Design review of a minibinder against an ArsR family regulator

The target was an ArsR family DNA-binding transcriptional regulator from Actinomycetes, possibly one domain of it.

Target sequence: MTQDLDVRLLGVDELTSPADRARLLAPQLKALGDPNRLHLVLLLAEGPATVRELTDASGMGQTLVSHHLAPLREEGLVAVTPRGRSNVYALCCEALAGPVKTLATLAALTPEGADACCR

Starting binder sequence: SPFAEALLTLLTVIARIFEVKRQLANGEPVSPETVRETEEALEEADRAFDVAFAEEVRRRREAAHQ

In silico complex, binder last:
Amino acid sequence: MTQDLDVRLLGVDELTSPADRARLLAPQLKALGDPNRLHLVLLLAEGPATVRELTDASGMGQTLVSHHLAPLREEGLVAVTPRGRSNVYALCCEALAGPVKTLATLAALTPEGADACCR
Amino acid sequence: SPFAEALLTLLTVIARIFEVKRQLANGEPVSPETVRETEEALEEADRAFDVAFAEEVRRRREAAHQ
Repeated sequence: MTQDLDVRLLGVDELTSPADRARLLAPQLKALGDPNRLHLVLLLAEGPATVRELTDASGMGQTLVSHHLAPLREEGLVAVTPRGRSNVYALCCEALAGPVKTLATLAALTPEGADACCR
Repeated sequence: SPFAEALLTLLTVIARIFEVKRQLANGEPVSPETVRETEEALEEADRAFDVAFAEEVRRRREAAHQ
């Protein structure tokens, strides 16, 4: 059935199928699913930082830090703002909350789905 | 920072719950108390994350306007 636009405007999230949600979330989860990138995310959760500051805090080399910041920026999980000749990276807390809350929701399904999975 | 602590705590509890689910799926013994404790920890960590997240967003908005 062709979806009428007026029926859908009241429940915008209802237009998103499980497949569409997976398509949107998978790249973000893949970006977070690397030990180095997750380390950088946790450092940026403390506050904005330059590549040099992240290098000092993580122990990674500057090239490796820059390499891992790119996928995080591409997926909208970090933003970059110029500060003089340096770039300051900041965590996009709103963007990060989506993947994290989705995982928390899936973890909370244990009471109802556990018997189906554990048979 | 409170936001960083809440984020790490929630991710840690999520990982623990998925490990408990893996143990149950493999037929490993998991006490009912362990299941309850991890579920309660998730509820608390999730609630604490919501509080810390709202505060962090507010803090960053104020910094951006200064």

All structures and outcomes here are computed predictions, not laboratory measurements.

Round 1 changed the binder's phenylalanine 3 to leucine and leucine 24 to aspartate. Predicted binding fell sharply, and no reliable pose emerged. In the first helix, Phe3 had rested against the target's Ala45, Leu91 and Cys93, while Leu24 had no steady contact. Leucine may have underfilled that nonpolar patch, though the new charge could also have hurt.

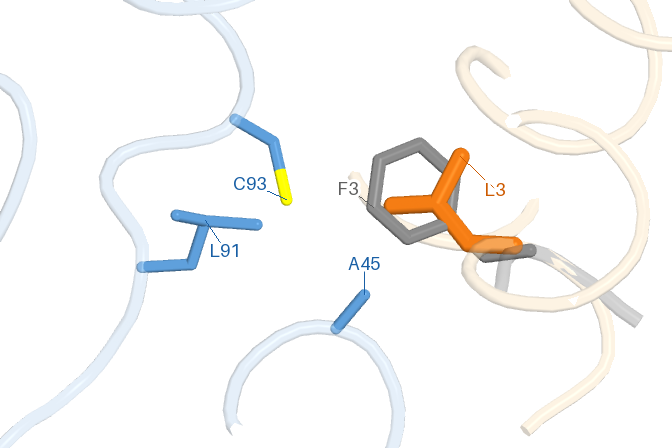
Phenylalanine 3 to leucine, overlaid on the earlier pose near Ala45, Leu91 and Cys93, with the old side chain gray, the new one orange and target residues blue. In every panel, a dashed line is a polar contact in that particular model; the description keeps to bonds found in a majority of the models.

Round 2 changed alanine 25 to isoleucine and aspartate 50 to glutamate. The prediction, in short, was weaker binding. Ile25 only grazed the target's Cys118, where alanine had made no steady contact. In the second helix, Glu50 kept the salt bridge to the target's Lys101 and also packed against it. These contacts did not explain the decline.

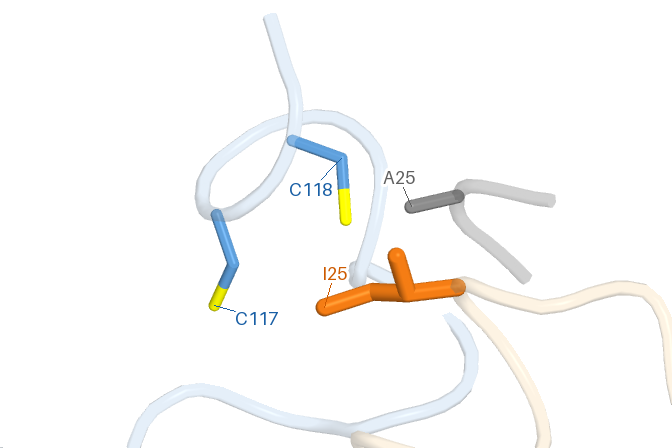
Alanine 25 to isoleucine, with target Cys117 and Cys118.

Round 3's variant, alanine 4 to tyrosine with glutamate 56 to aspartate, seemed far weaker in modelled binding than the current lead, still the starting design. Its placement was uncertain. Ala4 had sat against the target's Ala45 and Glu46, whereas Glu56 had only brushed Cys93, so crowding by the tyrosine ring was a plausible cause.

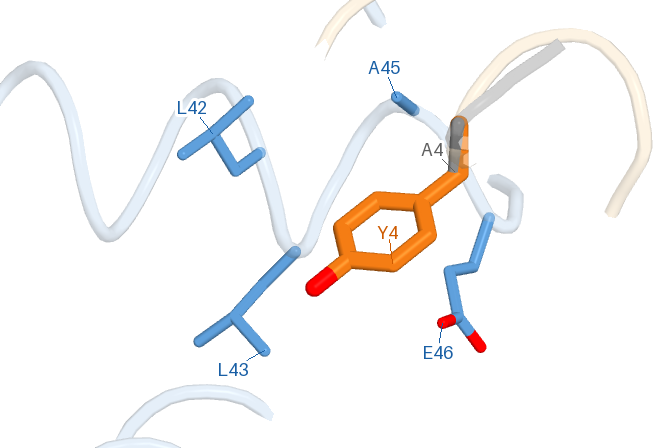
Alanine 4 to tyrosine, with target Leu42, Leu43, Ala45 and Glu46.

In round 4, after phenylalanine 3 to leucine and leucine 11 to methionine, predicted binding dropped steeply, with no dependable pose. Leu11 had packed against the target's Val100, a contact that flexible methionine might hold less well. Sharing Leu3 with round 1 cast suspicion on losing the ring, without isolating it.

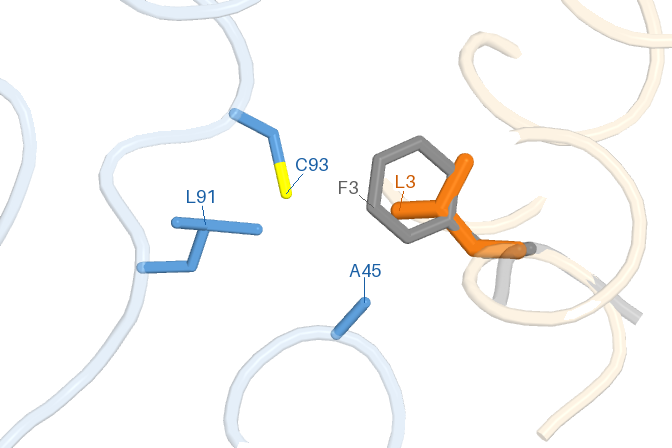
Phenylalanine 3 to leucine, overlaid on the earlier pose near target Ala45, Leu91 and Cys93.

Round 5 changed leucine 7 to phenylalanine and arginine 60 to proline. The expected result was much worse binding, without a settled pose. Leu7 had nestled among the target's Leu42, Leu96 and Val100, and Arg60 had hydrogen-bonded to the backbone of target Leu91. A ring may have been too bulky, while proline cannot make that bond and disrupts helices.

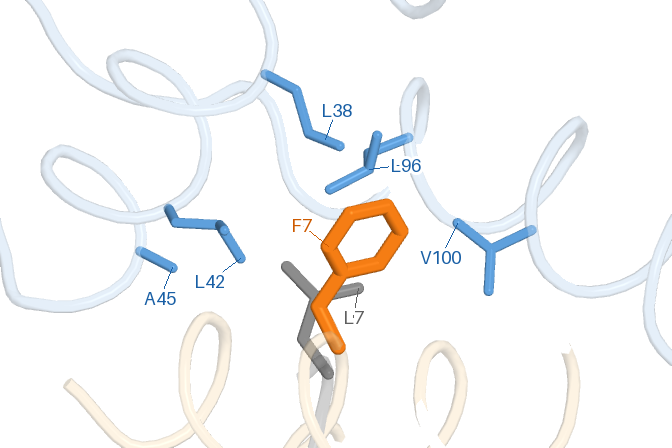
Leucine 7 to phenylalanine, overlaid on the earlier pose near target Leu42, Leu96 and Val100.

With serine 1 to tyrosine and arginine 60 to isoleucine in round 6, computed binding appeared weaker than the current lead's. Ser1 had hydrogen-bonded to the target's Glu46 and the backbone of Ala45, but Tyr1 merely skimmed Glu46. Ile60 lost the bond to target Leu91. Polar anchors had gone from both ends of the binder, and either loss could have mattered.

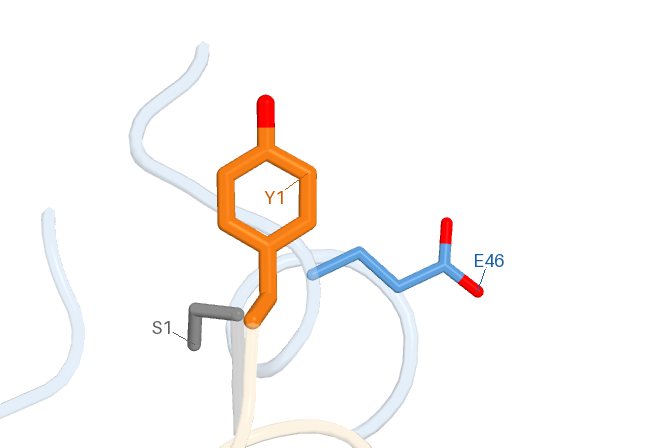
Serine 1 to tyrosine near target Glu46, with the old binder overlaid on the new pose.

Predicted binding declined after round 7's alanine 4 to leucine and glutamate 39 to methionine. Leu4 met the target's Ala45 and Glu46, as alanine had. Position 39 traded a faint touch on target Thr110 for packing against Ala108. The contacts offered no clear cause, although both larger residues tried at position 4 had appeared in poorer variants.

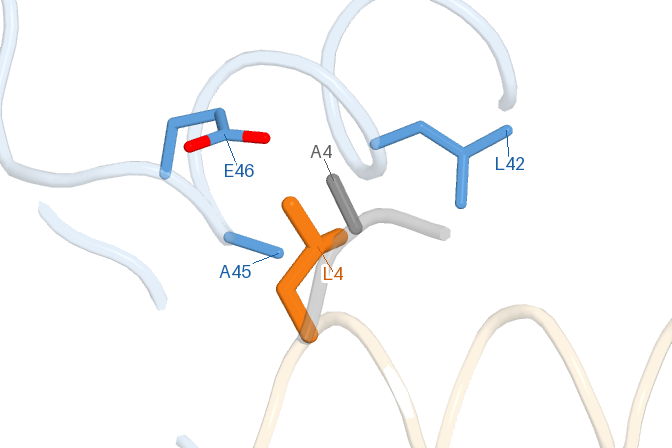
Alanine 4 to leucine, with target Leu42, Ala45 and Glu46.

Round 8 changed phenylalanine 49 to leucine and aspartate 50 to asparagine. The forecast was much poorer binding, with no trustworthy pose. Both original residues had engaged the target's Lys101, Phe49 by packing and Asp50 through a salt bridge. A smaller side chain and a neutral amide probably loosened that hold.

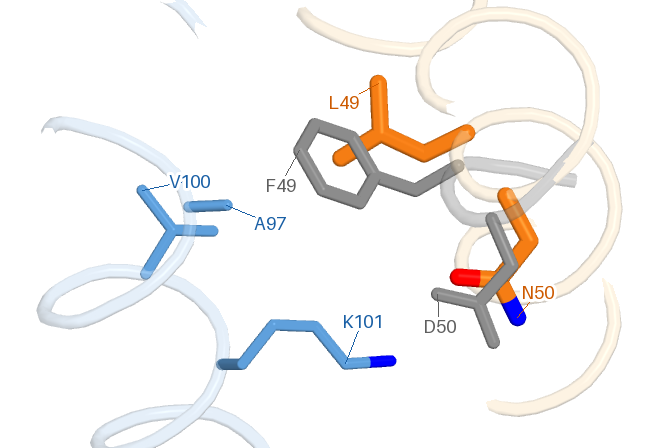
Phenylalanine 49 to leucine and aspartate 50 to asparagine, overlaid on the earlier pose near target Ala97, Val100 and Lys101.

Round 9's variant, phenylalanine 3 to isoleucine with phenylalanine 49 to proline, was modelled as binding far more weakly than the current lead. It could not be placed reliably. The rings covering the target's Leu91 patch and Lys101 were both gone, and proline may also have bent the second helix.

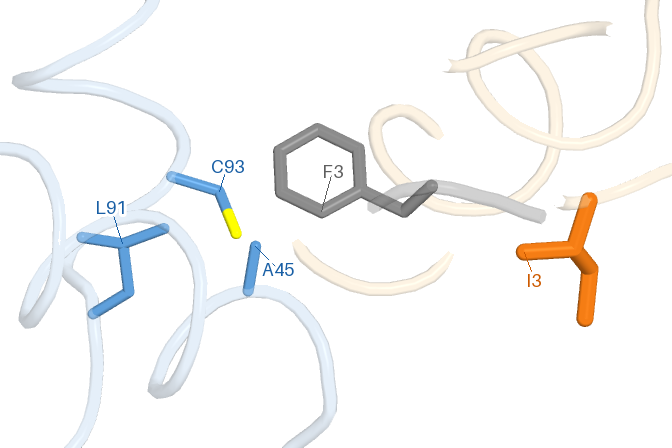
Phenylalanine 3 to isoleucine, overlaid on the earlier pose near target Ala45, Leu91 and Cys93.

After isoleucine 14 to valine and valine 57 to leucine in round 10, predicted binding was about unchanged. Val14 kept isoleucine's contacts with the target's Leu103 and Ala104 and added Ala107. Leu57 packed against target Glu94, which valine had only grazed. These conservative substitutions seemed tolerated together, but were not carried forward.

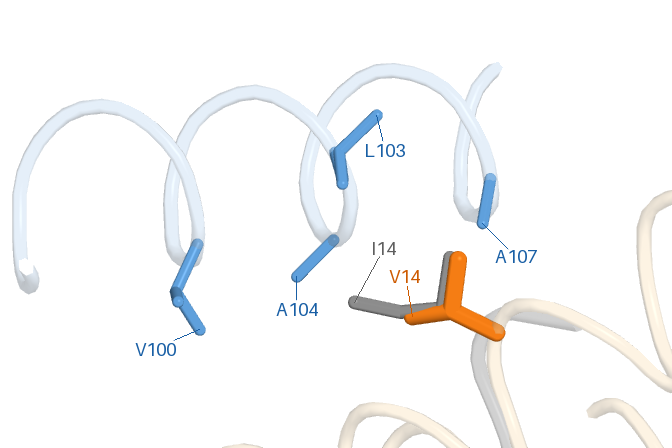
Isoleucine 14 to valine, with target Val100, Leu103, Ala104 and Ala107.

Round 11 changed phenylalanine 3 to valine and phenylalanine 53 to methionine. The prediction was far weaker binding, with the pose unresolved. Phe53 had lain across the target's Cys93, Glu94 and Ala97, so both substitutions removed a ring beside Cys93. Every smaller residue tried at position 3 had accompanied a large loss, suggesting that it needed bulk.

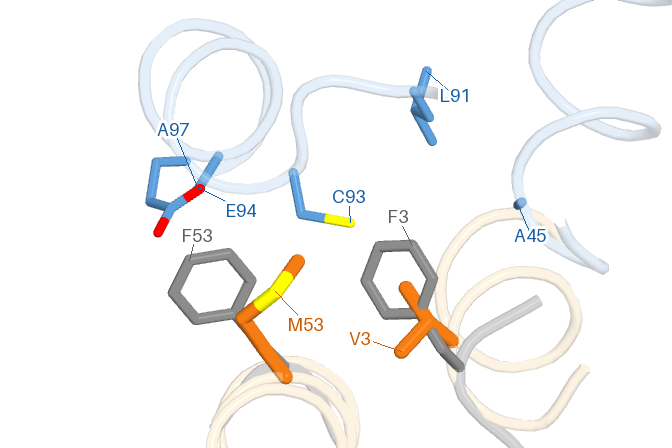
Phenylalanine 53 to methionine and phenylalanine 3 to valine, overlaid on the earlier pose near target Leu91, Cys93, Glu94 and Ala97.

With leucine 7 to phenylalanine and phenylalanine 18 to aspartate in round 12, modelled binding fell well below the current lead's, and no convincing pose remained. Phe18 had packed against the target's Leu106 and Ala107, a nonpolar surface ill suited to a carboxylate. Phe7 may also have crowded its site, as suspected in round 5.

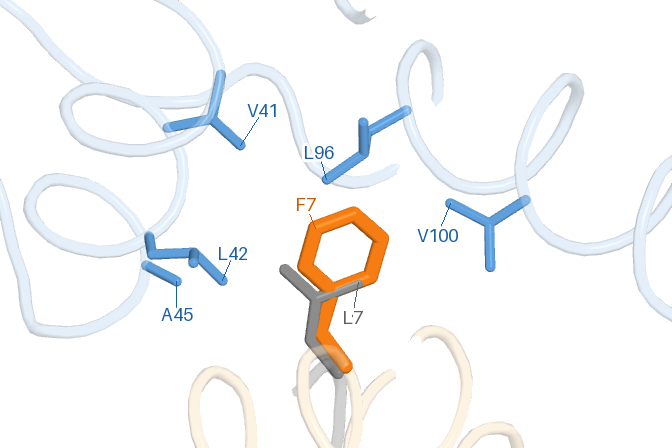
Leucine 7 to phenylalanine, overlaid on the earlier pose near target Val41, Leu42, Leu96 and Val100.

Predicted binding was reduced after round 13's alanine 25 to glycine and leucine 42 to glycine, and the pose was uncertain. Ala25 had no steady contact, but the binder's Leu42 had covered the target's Ala107 and Ala108. Glycine removed that side chain, and two glycines may have loosened the helices.

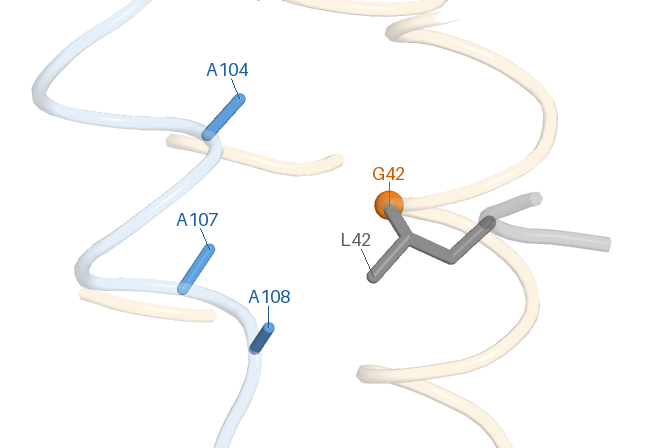
Leucine 42 to glycine, with target Ala104, Ala107 and Ala108.

Round 14 changed phenylalanine 49 to glutamate and aspartate 50 to glutamine. Much worse binding was expected, and no firm pose was found. Moving the negative charge one position along evidently did not replace the original ring and salt bridge at the target's Lys101, echoing round 8.

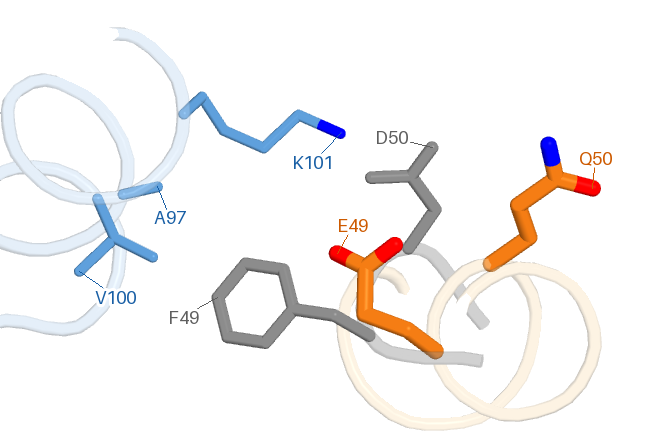
Phenylalanine 49 to glutamate and aspartate 50 to glutamine, overlaid on the earlier pose near target Ala97, Val100 and Lys101.

Round 15's variant, phenylalanine 53 to asparagine with arginine 60 to lysine, seemed far weaker in computed binding than the current lead. It lacked a reliable pose. Small, polar asparagine was probably a poor cover for the target's Cys93 and Ala97, and lysine may not have reproduced arginine's bond to the target's Leu91 backbone.

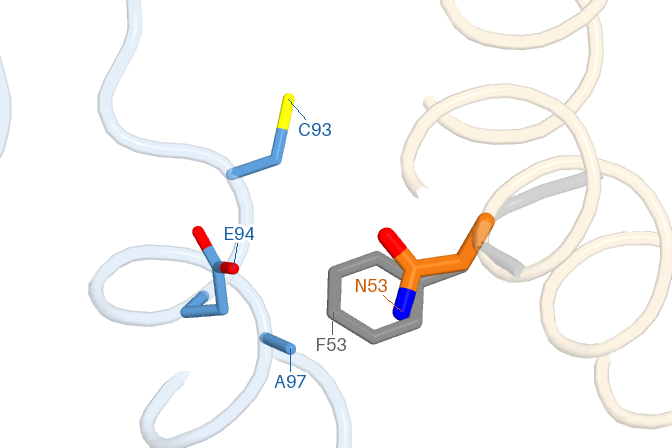
Phenylalanine 53 to asparagine, overlaid on the earlier pose near target Cys93, Glu94 and Ala97.

After leucine 8 to tyrosine and phenylalanine 53 to leucine in round 16, predicted binding improved, and this variant became the current lead. Tyr8 packed against the target's Leu42, as leucine had, perhaps offering a broader face. Leu53 retained only target Cys93 from phenylalanine's contacts. The contacts did not explain the gain, and neither substitution was isolated, but position 53 evidently did not require a ring.

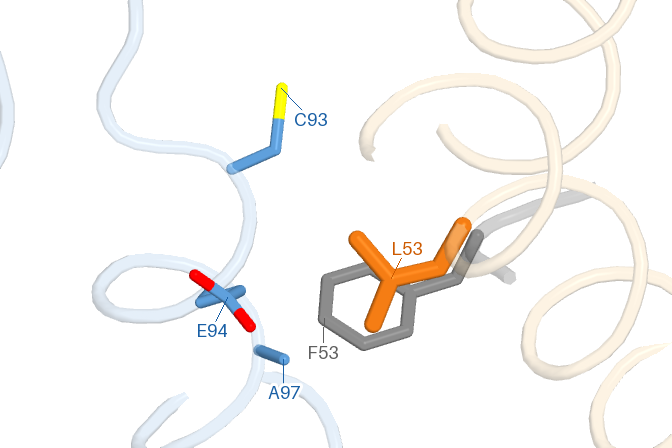
Phenylalanine 53 to leucine, with target Cys93, Glu94 and Ala97.

Round 17 added isoleucine 17 to glycine and glutamate 39 to asparagine to that lead. The prediction was better binding, and both were kept. Ile17 had packed against the target's Ala107, whereas Gly17 only brushed Ala107 and Leu109. Glu39 had no steady contact in that lead, but Asn39 packed against target Leu109 and hydrogen-bonded to its backbone. The binder's Val20 also reached Leu109, Lys21 moved its hydrogen bond from the backbone of target Ala107 to that of Ala108, and Leu7 lost target Val100. Glycine may have made room for the target's loop while asparagine secured it.

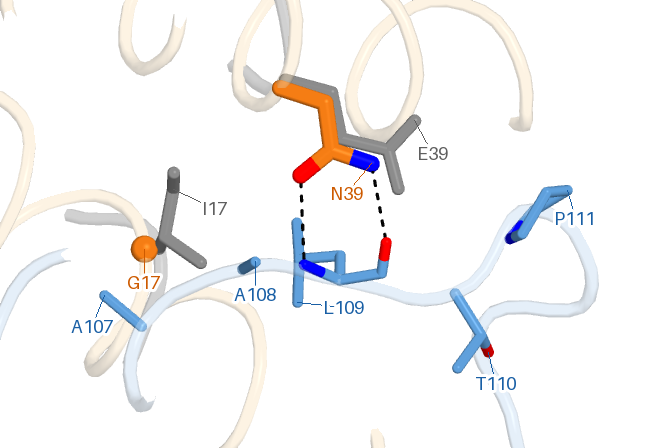
Glutamate 39 to asparagine and isoleucine 17 to glycine, with target Ala107, Ala108, Leu109, Thr110 and Pro111.

The best design overall came from round 17 and carried Tyr8, Gly17, Asn39 and Leu53. Its predicted binding was far better than the starting design's, with a confidently modelled interface.

Final binder sequence: SPFAEALYTLLTVIARGFEVKRQLANGEPVSPETVRETNEALEEADRAFDVALAEEVRRRREAAHQ

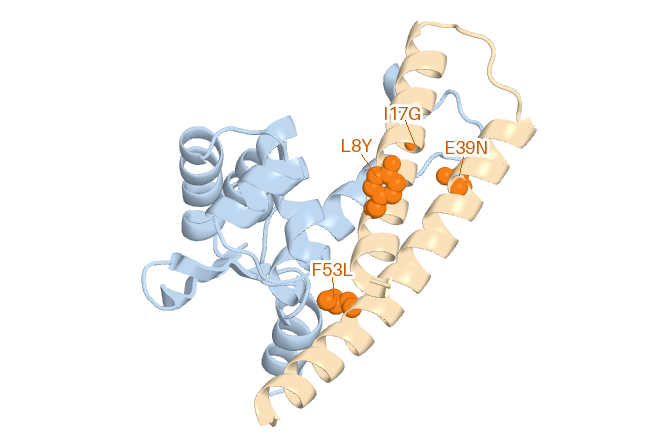
The final complex, with the target pale blue, the binder pale orange and side chains that differ from the start as orange spheres.

The predictions favored a largely nonpolar first helix, though paired substitutions left each position's role an inference. That meant Phe3 against the target's Ala45, Leu91 and Cys93, a small residue at 4, Leu7 and Tyr8 against target Leu42, and Leu10, Leu11, Ile14 and Phe18 along the target helix from Val100 to Ala107. On the second helix, they favored Leu42 over target Ala107 and Ala108, Leu53 beside target Cys93, and Phe49 with acidic Asp46 and Asp50 around target Lys101. Ser1 and Arg60 supplied hydrogen bonds at the ends, while Gly17 with Asn39 suited the target's Leu109 loop.

The predictions argued against shrinking Phe3 or the binder's Leu42, enlarging Ala4 or Leu7, replacing Ser1 or Arg60, and losing the ring and charge at 49 and 50. They also disfavored helical prolines and polar residues at 18 or 53.